# Fitting a nanobody to a chemotaxis response regulator

The target is a chemotaxis response regulator protein-glutamate methylesterase from an uncultured Anaeromusa species, or possibly one domain of it. The binder is a 126-residue nanobody.

Target sequence: MNKKIRIMAVDDEPDILYTLKAIGTAVGWDVYTESNSIAAVDEVEKIKPDIILMDYHMPQQSGVLTVKKIREIDNKVPIIVLTIDDGQELANEFLEVGASDFATKPIKVPDLVARINVHLKLVEKEMEVERKNIVNKCINAATLEIIYAYCRSTTDWFYLEDIVQSVGLAYQTTSRYVQYLVGRGELQVLNNYGKVGRPRNKYRYDKEAIEK

Starting nanobody: QVQLVESGGGSVQAGGSLRLSCAASGNTSSIIIVGWFRQAPGKEREGVAALIIGNGVTYYADSVKGRFTVSLDNAKNTVYLQMNSLKPEDTALYYCAAILSDPSGGSSKGGFWDYWGQGTQVTVSA

Here is the predicted structure of the unmutated complex.
């Protein structure tokens, strides 16, 4: 009941590992550090972490391959990827091999702590909610449910950023799940190629698509 | 904004002691962790010690545990690093850094630490 949360941090930068240990001390977590991505795969069974923080780029083997190998031995532990690259293509690659979420460097400590807590809660929720109809290793049922619950909670149009702010997942993770819902016809989308900046789509829950 | 200024560096013989200071100014109420780092020539920067402001808990690297002690003087907004039983391998440029609960305008380099001091040199002769 009062067991400390166990974080495994995999990163080849000593300053990052030191910092994550200090953060863990501040919030009451046990942080186990590993600088070798190949050794990290073996350590998952020994440590049995509640969450893994994974650097995307390491000399011994890539973060993508490391995530894939961890998923061969544990398909449930949340894996949050730490990256300087906020591109959707890289994010999709990691999500396809089983990453759970992202944190873009430079990482603000309150944001990282909040992101970790979201995923700890999602593990608990997965035990209570089962979505057999969503059999896709790229789509986590508990993660989908919290995004979907936001979408159903309003009759207004919303932006991706509104979901991100409410549920505390990375923008790239949220985008992937929203696109999944759009592709299934569960969200309406309005494209807005405004005169300034990037296109900014609006979304709205389509109750009629569900009730058909 | 937060500024951090280190002081107290110098030269000492092996077995000696020094006390470094990290004086914080500006919006110091947002500081939640203060850390000490060091970098010797030709080596990577490494963390040495940290102090969690809210609860006073400390963390030390294995290489300095038992020899170094970090402490806080709230009245002066200053964190100290007491270094005892110094060894030649402790020779380095020592920095303090801070993590804030509300970090705006902080550094993006090196990850989580929002503000850095300029460093103070410690030299330990055999």
């Amino acid at each position: 009941m009062n067991k400390k949360i166990r974080i495994m941090a995999v990163d080849d930068e000593p300053d990052i590992l030191y910092t994550l240990k200090a953060i863990g001390t501040a919030v009451g977590w046990d942080v186990y550090t590993e600088s070798n991505s190949i050794a990290a795969v073996d350590e998952v069974e020994k440590i049995k972490p509640d969450i893994i923080l994974m650097d995307y780029h390491m000399p011994q083997q890539s973060g993508v391959l490391t995530v894939k190998k961890i998923r061969e031995i544990d398909n449930k532990v949340p894996i949050i990827v730490l990256t300087i690259d906020d591109g959707q293509e890289l994010a999709n690659e990691f999500l396809e091999v089983g990453a759970s979420d992202f944190a873009t460097k430079p990482i603000k400590v309150p944001d990282l702590v909040a992101r970790i807590n979201v995923h700890l809660k999602l593990v608990e929720k997965e035990m209570e909610v089962e979505r057999k109809n969503i059999v896709n290793k790229c789509i986590n049922a508990a993660t989908l449910e919290i995004i979907y619950a936001y979408c159903r909670s309003t009759t207004d149009w919303f932006y991706l950023e509104d979901i991100v702010q409410s549920v505390g997942l990375a923008y790239q993770t949220t985008s992937r799940y929203v696109q999944y819902l759009v592709g299934r016809g569960e969200l309406q989308v309005l494209n807005n190629y405004g005169k300034v900046g990037r296109p900014r789509n609006k979304y709205r829950y389509d109750k009629e698509a569900i009730e058909k | 904004q937060v500024q951090l200024v280190e002081s107290g560096g110098g030269s000492v013989q092996a077995g000696g002691s020094l006390r470094l200071s990290c004086a914080a100014s500006g919006n110091t109420s947002s500081i939640i962790i203060v850390g000490w780092f060091r970098q010797a020539p030709g080596k990577e920067r490494e963390g040495v010690a940290a102090l969690i402001i809210g609860n006073g808990v400390t963390y030390y690297a294995d290489s300095v545990k038992g020899r170094f002690t970090v402490s806080l003087d709230n009245a002066k907004n200053t964190v100290y690093l007491q270094m005892n039983s110094l060894k030649p391998e402790d020779t380095a440029l020592y920095y303090c850094a801070a993590i804030l609960s509300d970090p705006s305008g902080g550094s993006s380099k090196g990850g989580f630490w929002d503000y850095w001091g300029q460093g103070t040199q410690v030299t330990v002769s055999a």

The site spans a target helix from P14 to A26, a loop from K105 to K108, and the helical residues V109, P110 and L112. The nanobody meets it with its three variable loops (CDR1, CDR2 and CDR3) and part of its framework. Numbering is sequential along each chain, with no antibody scheme applied.

Every structure and binding outcome here is a computational prediction, not a measurement. Each mutant is made from, and compared with, the best design so far, called the working design.

## 1. F112Y

Our model estimates that F112Y leaves binding about the same. F112, in CDR3, nestles among the target's I16, T19, L20, I23, I107, V109 and L112. Tyrosine keeps these contacts except I16, so this largely hydrophobic pocket seems to tolerate an added hydroxyl. The working design keeps phenylalanine.

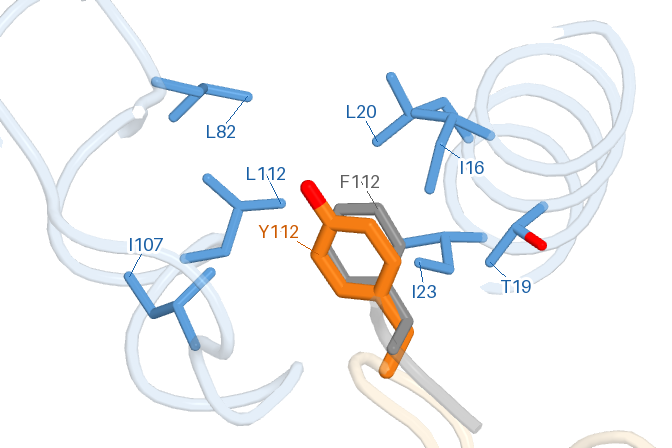
F112Y near target I16, L20, I23 and I107, with the old side chain gray, the new one orange and target residues blue. Dashes in these pictures mark polar contacts in a single prediction; some don't hold up in repeat predictions, and the text doesn't count them.

## 2. G35R

The predicted effect of G35R is a large drop in binding. G35, in CDR1, has no stable target contact, and with arginine there the nanobody cannot be placed reliably. A long, charged side chain may simply not fit.

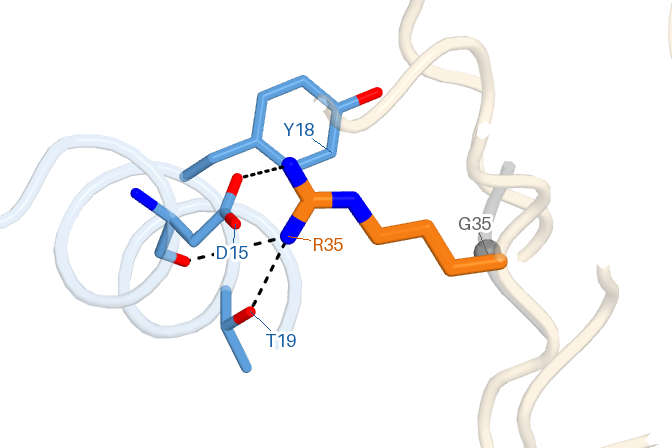
G35R with target D15, Y18 and T19.

## 3. F112H

With F112H, computed binding deteriorates sharply. Phenylalanine filled the target's pocket, whereas the histidine mutant yields no trustworthy complex. Since tyrosine is tolerated, histidine's ring is probably too small or too polar for these surroundings.

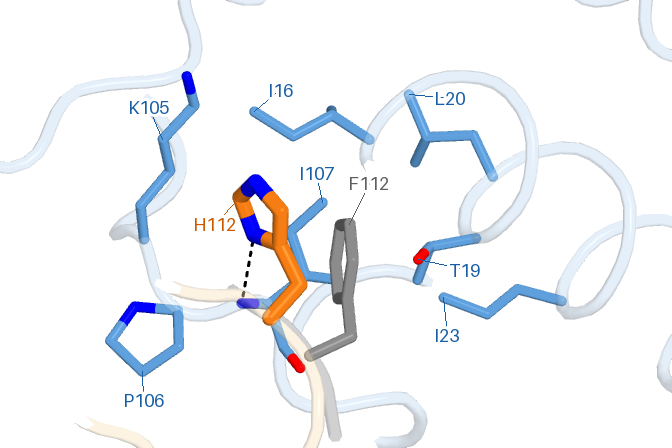
F112H among target I16, T19, L20, I23 and I107.

## 4. I52L, S101G and D114L

Our model estimates that I52L, S101G and D114L together greatly diminish binding. In the working design, CDR2's I52 rests against target T25 and A26, while in CDR3, S101 grazes target P110 and D114 forms a salt bridge with target K108. The mutant has no dependable structure. Losing the charge pair could contribute, but no single replacement can be blamed.

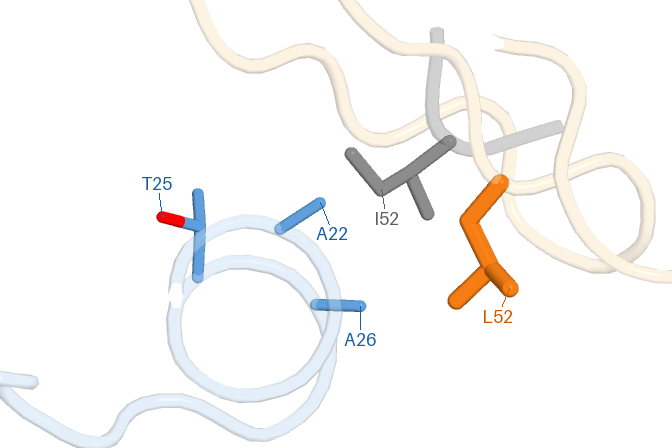
I52L beside target A22, T25 and A26.

## 5. N55H

The modelled effect of N55H on binding is negligible. Both side chains at this CDR2 position only brush target A26. Elsewhere, binder P103 gains contact with target P110 and binder S108 loses target P106. Asparagine stays.

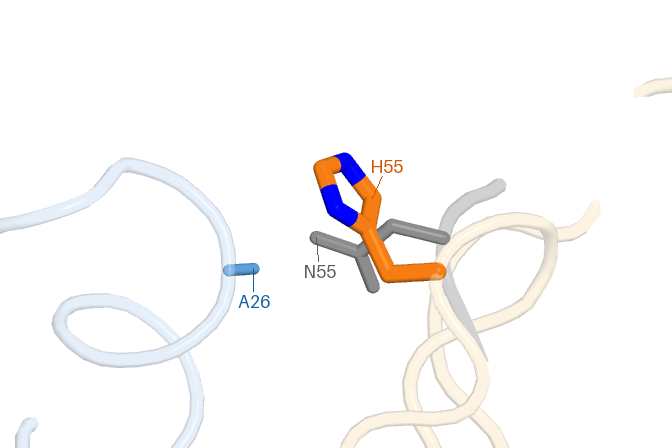
N55H next to target A26.

## 6. S108D

With S108D, predicted binding is essentially unchanged. CDR3's S108 lies against target P106, while aspartate finds no steady partner, suggesting that this contact matters little. The replacement is not kept.

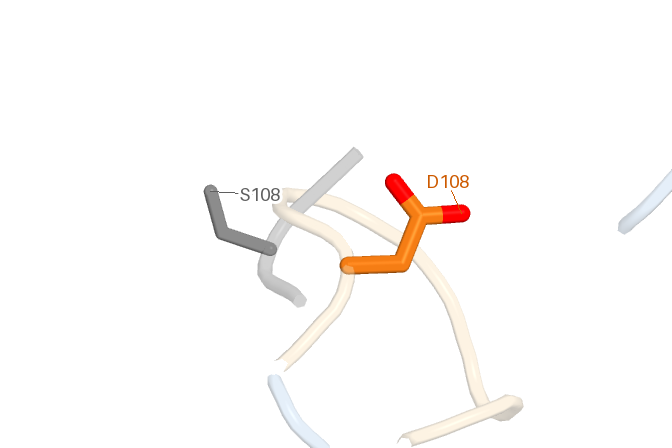
S108D, with the old binder laid onto the new pose and no target residue near enough to draw.

## 7. L100I and P103A

Our model estimates that L100I and P103A, both in CDR3, make little difference to binding. Position 100 skims target P110 either way. A103 preserves proline's contact with target K108 and adds a backbone hydrogen bond to it, with no evident net benefit. The starting nanobody remains the working design.

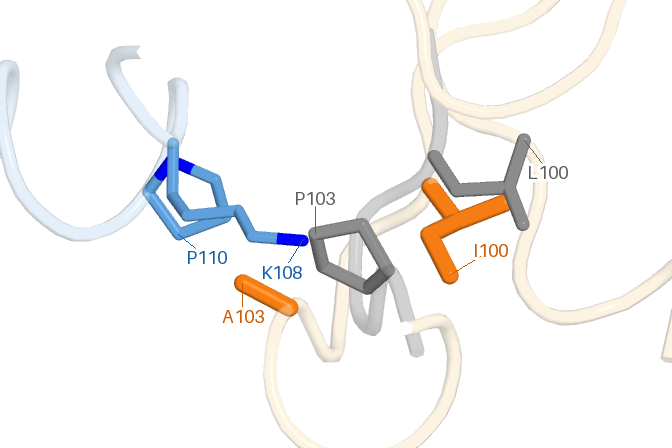
P103A and L100I with target K108 and P110.

## 8. I33M and S101D

The predicted effect of I33M with S101D is improved binding. In CDR1, position 33 trades contact with target I23 for A22. D101, like serine before it, only grazes target P110. Binder I52 loses target T25, and binder S108 eases away from target P106. These contacts do not readily explain the gain, and neither replacement is tested alone. Both are carried forward.

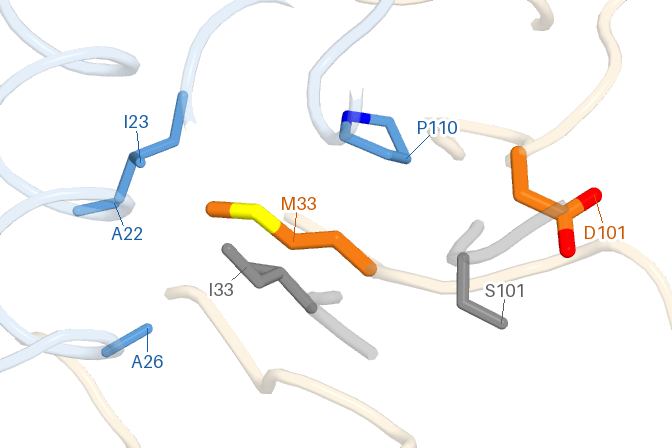
I33M and S101D with target A22, I23, A26 and P110.

## 9. A50S, T58S and S108K

With A50S, T58S and S108K, computed binding improves. In CDR2, A50 already makes a backbone hydrogen bond to target Y18, and serine adds one through its hydroxyl. Position 58 stays at the fringe of target T25, while the binder's new K108 lies more fully against target P106. This mutant alone cannot divide the credit, and all three replacements join the working design.

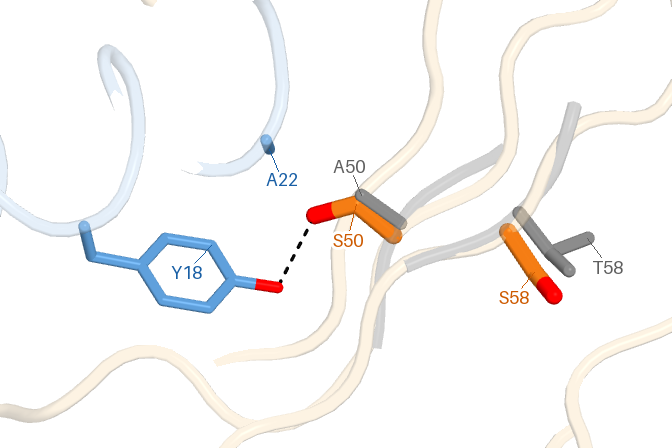
A50S and T58S with target Y18 and A22.

## 10. S50A

Our model estimates that S50A diminishes binding. Alanine retains the backbone hydrogen bond to target Y18 but loses the side-chain one. This reversal isolates the serine hydroxyl as a useful feature, so S50 stays.

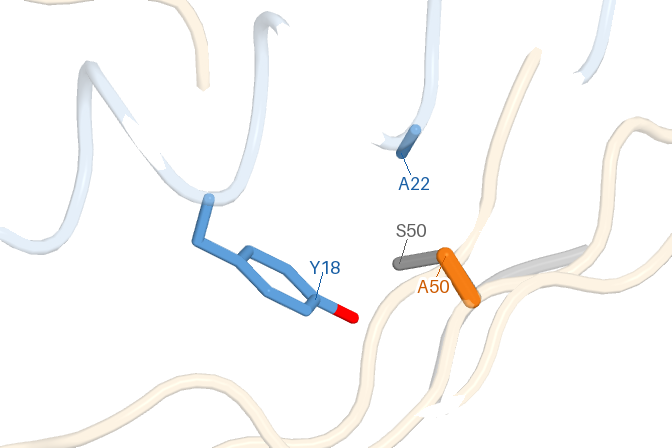
S50A beside target Y18 and A22.

## 11. W113Q

The modelled effect of W113Q is much weaker binding. CDR3's W113 both leans on target T19 and hydrogen-bonds to it, and the mutant has no reliable placement. Glutamine can also donate hydrogen bonds, so tryptophan's broad ring, or the way it positions its donor, probably matters.

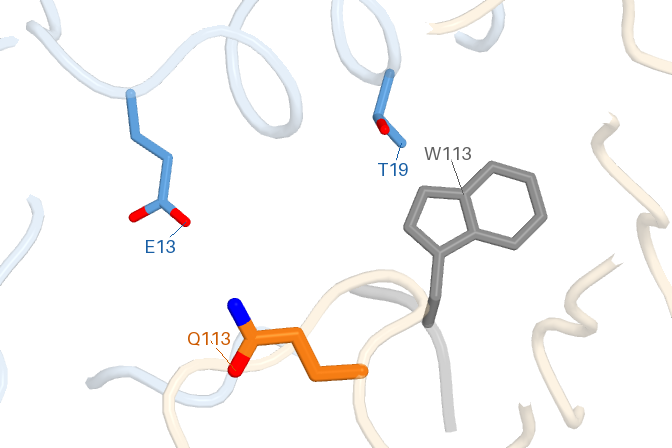
W113Q, laid onto the earlier design's pose, with target E13 and T19.

## 12. S50D and G111T

With S50D and G111T, predicted binding deteriorates. Aspartate's side chain still hydrogen-bonds to target Y18, but the backbone bond disappears. In CDR3, T111 keeps glycine's faint contact with target P106 and I107 but not I16. Either the new charge or the loss of a flexible glycine could be responsible.

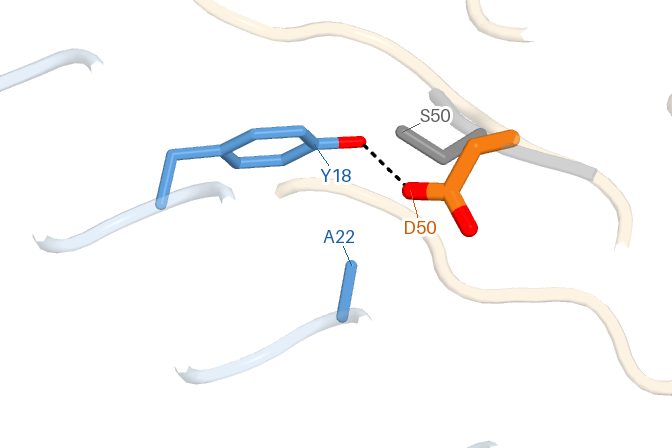
S50D beside target Y18 and A22.

## 13. S50H, I99V and G111R

Our model estimates that S50H, I99V and G111R severely weaken binding. They remove the hydroxyl that bonds to target Y18, shorten a CDR3 side chain resting on target V109, and add bulk near target P106 and I107. Crowding is plausible, but without a credible complex the cause remains open.

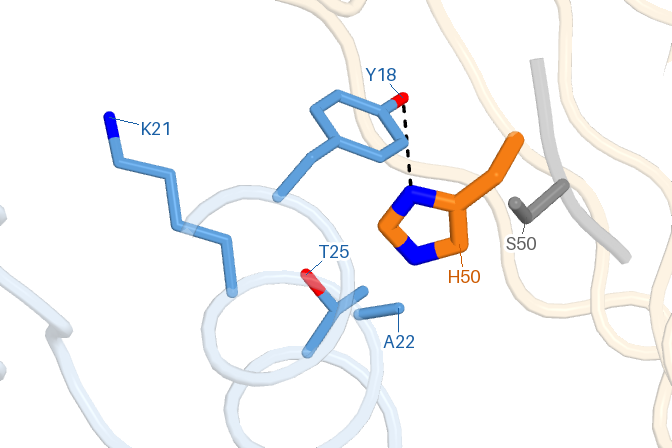
S50H with target Y18, K21, A22 and T25.

## 14. I52A

The computed effect of I52A is stronger binding. Isoleucine presses against target A26, which alanine hardly reaches, but binder N55 now hydrogen-bonds to that residue's backbone. The smaller side chain may let CDR2 settle into a better position against the helix. I52A enters the working design.

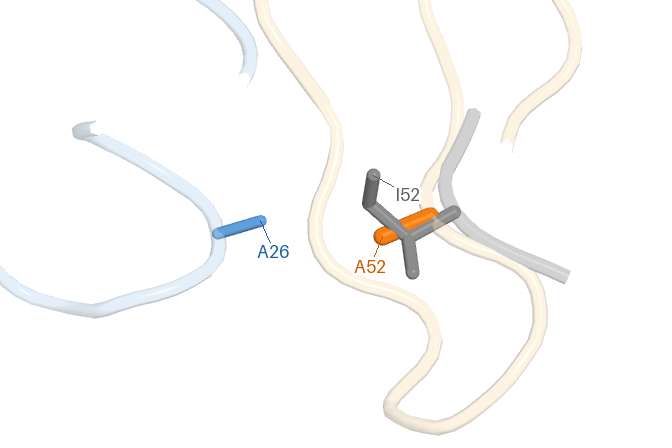
I52A next to target A26.

## 15. S50T

With S50T, predicted binding holds about level. Threonine preserves the backbone and side-chain hydrogen bonds to target Y18 and adds contact with A22, while binder M33 picks up target I23. A small, neutral hydroxyl side chain seems to count for more than the extra packing. Serine is retained.

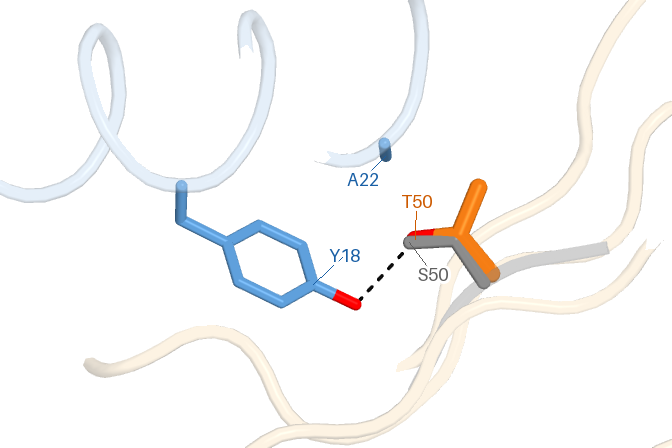
S50T beside target Y18 and A22.

## 16. A52L, N55V and K109L

Our model estimates that A52L, N55V and K109L greatly reduce binding. Leucine restores close contact between position 52 and target A26, but V55 loses the hydrogen bond to its backbone. CDR3's position 109 gives up a glancing contact with target P106, and a new backbone bond between binder Y59 and target Y18 does not compensate. This fits a preference for a small residue at 52 alongside N55, though the replacements are not separated.

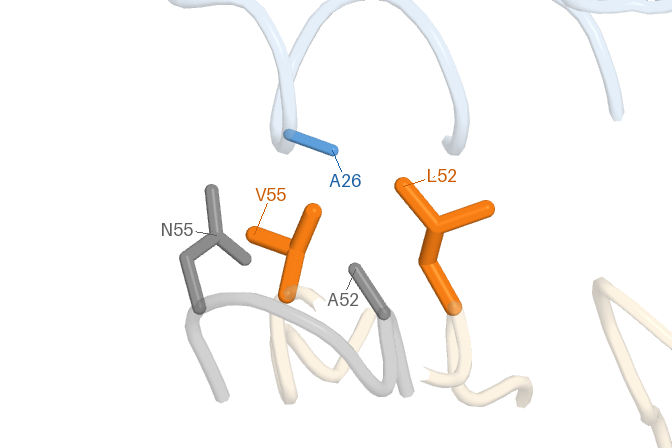
N55V and A52L near target A26.

## 17. Y59W, D101N and F112W

The predicted effect of Y59W, D101N and F112W is a steep loss of binding. In CDR2, W59 covers target Y18, K21, A22 and T25 just as tyrosine did. N101 slips away from target P110, and W112 loses target I16 and V109. Binder F37 also loses target D15, and S50 no longer bonds to target Y18. The bulkier rings may shift the whole nanobody, but no replacement can be singled out.

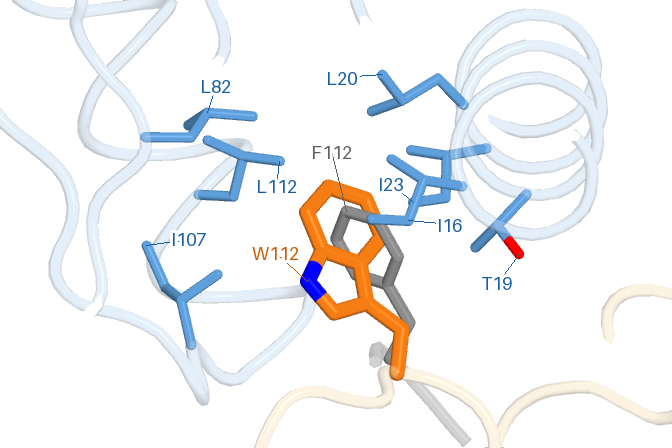
F112W among target I16, L20, I23, I107 and L112.

## The final design

The best design overall is mutant 14, which carries I33M, A50S, I52A, T58S, S101D and S108K. It is predicted to bind far better than the starting nanobody, and its interface is modelled with confidence.

Final sequence: QVQLVESGGGSVQAGGSLRLSCAASGNTSSIIMVGWFRQAPGKEREGVASLAIGNGVSYYADSVKGRFTVSLDNAKNTVYLQMNSLKPEDTALYYCAAILDDPSGGSKKGGFWDYWGQGTQVTVSA

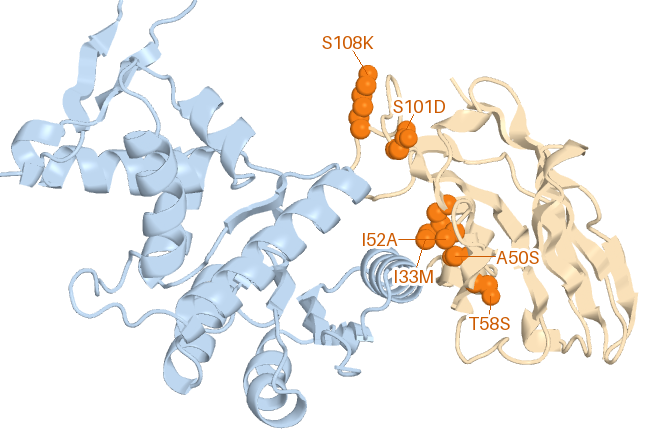
The final complex, with the target pale blue, the binder pale orange and side chains that differ from the start as orange spheres.

## What this target wants from a binder

In CDR3, the predictions favor phenylalanine or tyrosine at 112 for the target's hydrophobic pocket, and tryptophan at 113 against target T19. In CDR2, they favor serine or threonine at 50 to hydrogen-bond with target Y18, and a small alanine at 52, which appears to let N55 reach the backbone of target A26.

Around these anchors, framework F37 meets target D15 and Y18, and framework R45 forms a salt bridge with D15. Binder M33, V57 and Y59 line the target helix, while binder I32, I99 and P103 cover target K108 to P110. None of these supporting positions is tested alone.

The predictions argue against histidine at binder position 112, glutamine at 113, arginine at 35 and losing the hydroxyl at 50. Leucine at 52, tryptophan at 112, aspartate or histidine at 50, and replacements of G111 also look risky, though they appear only in combination with other changes.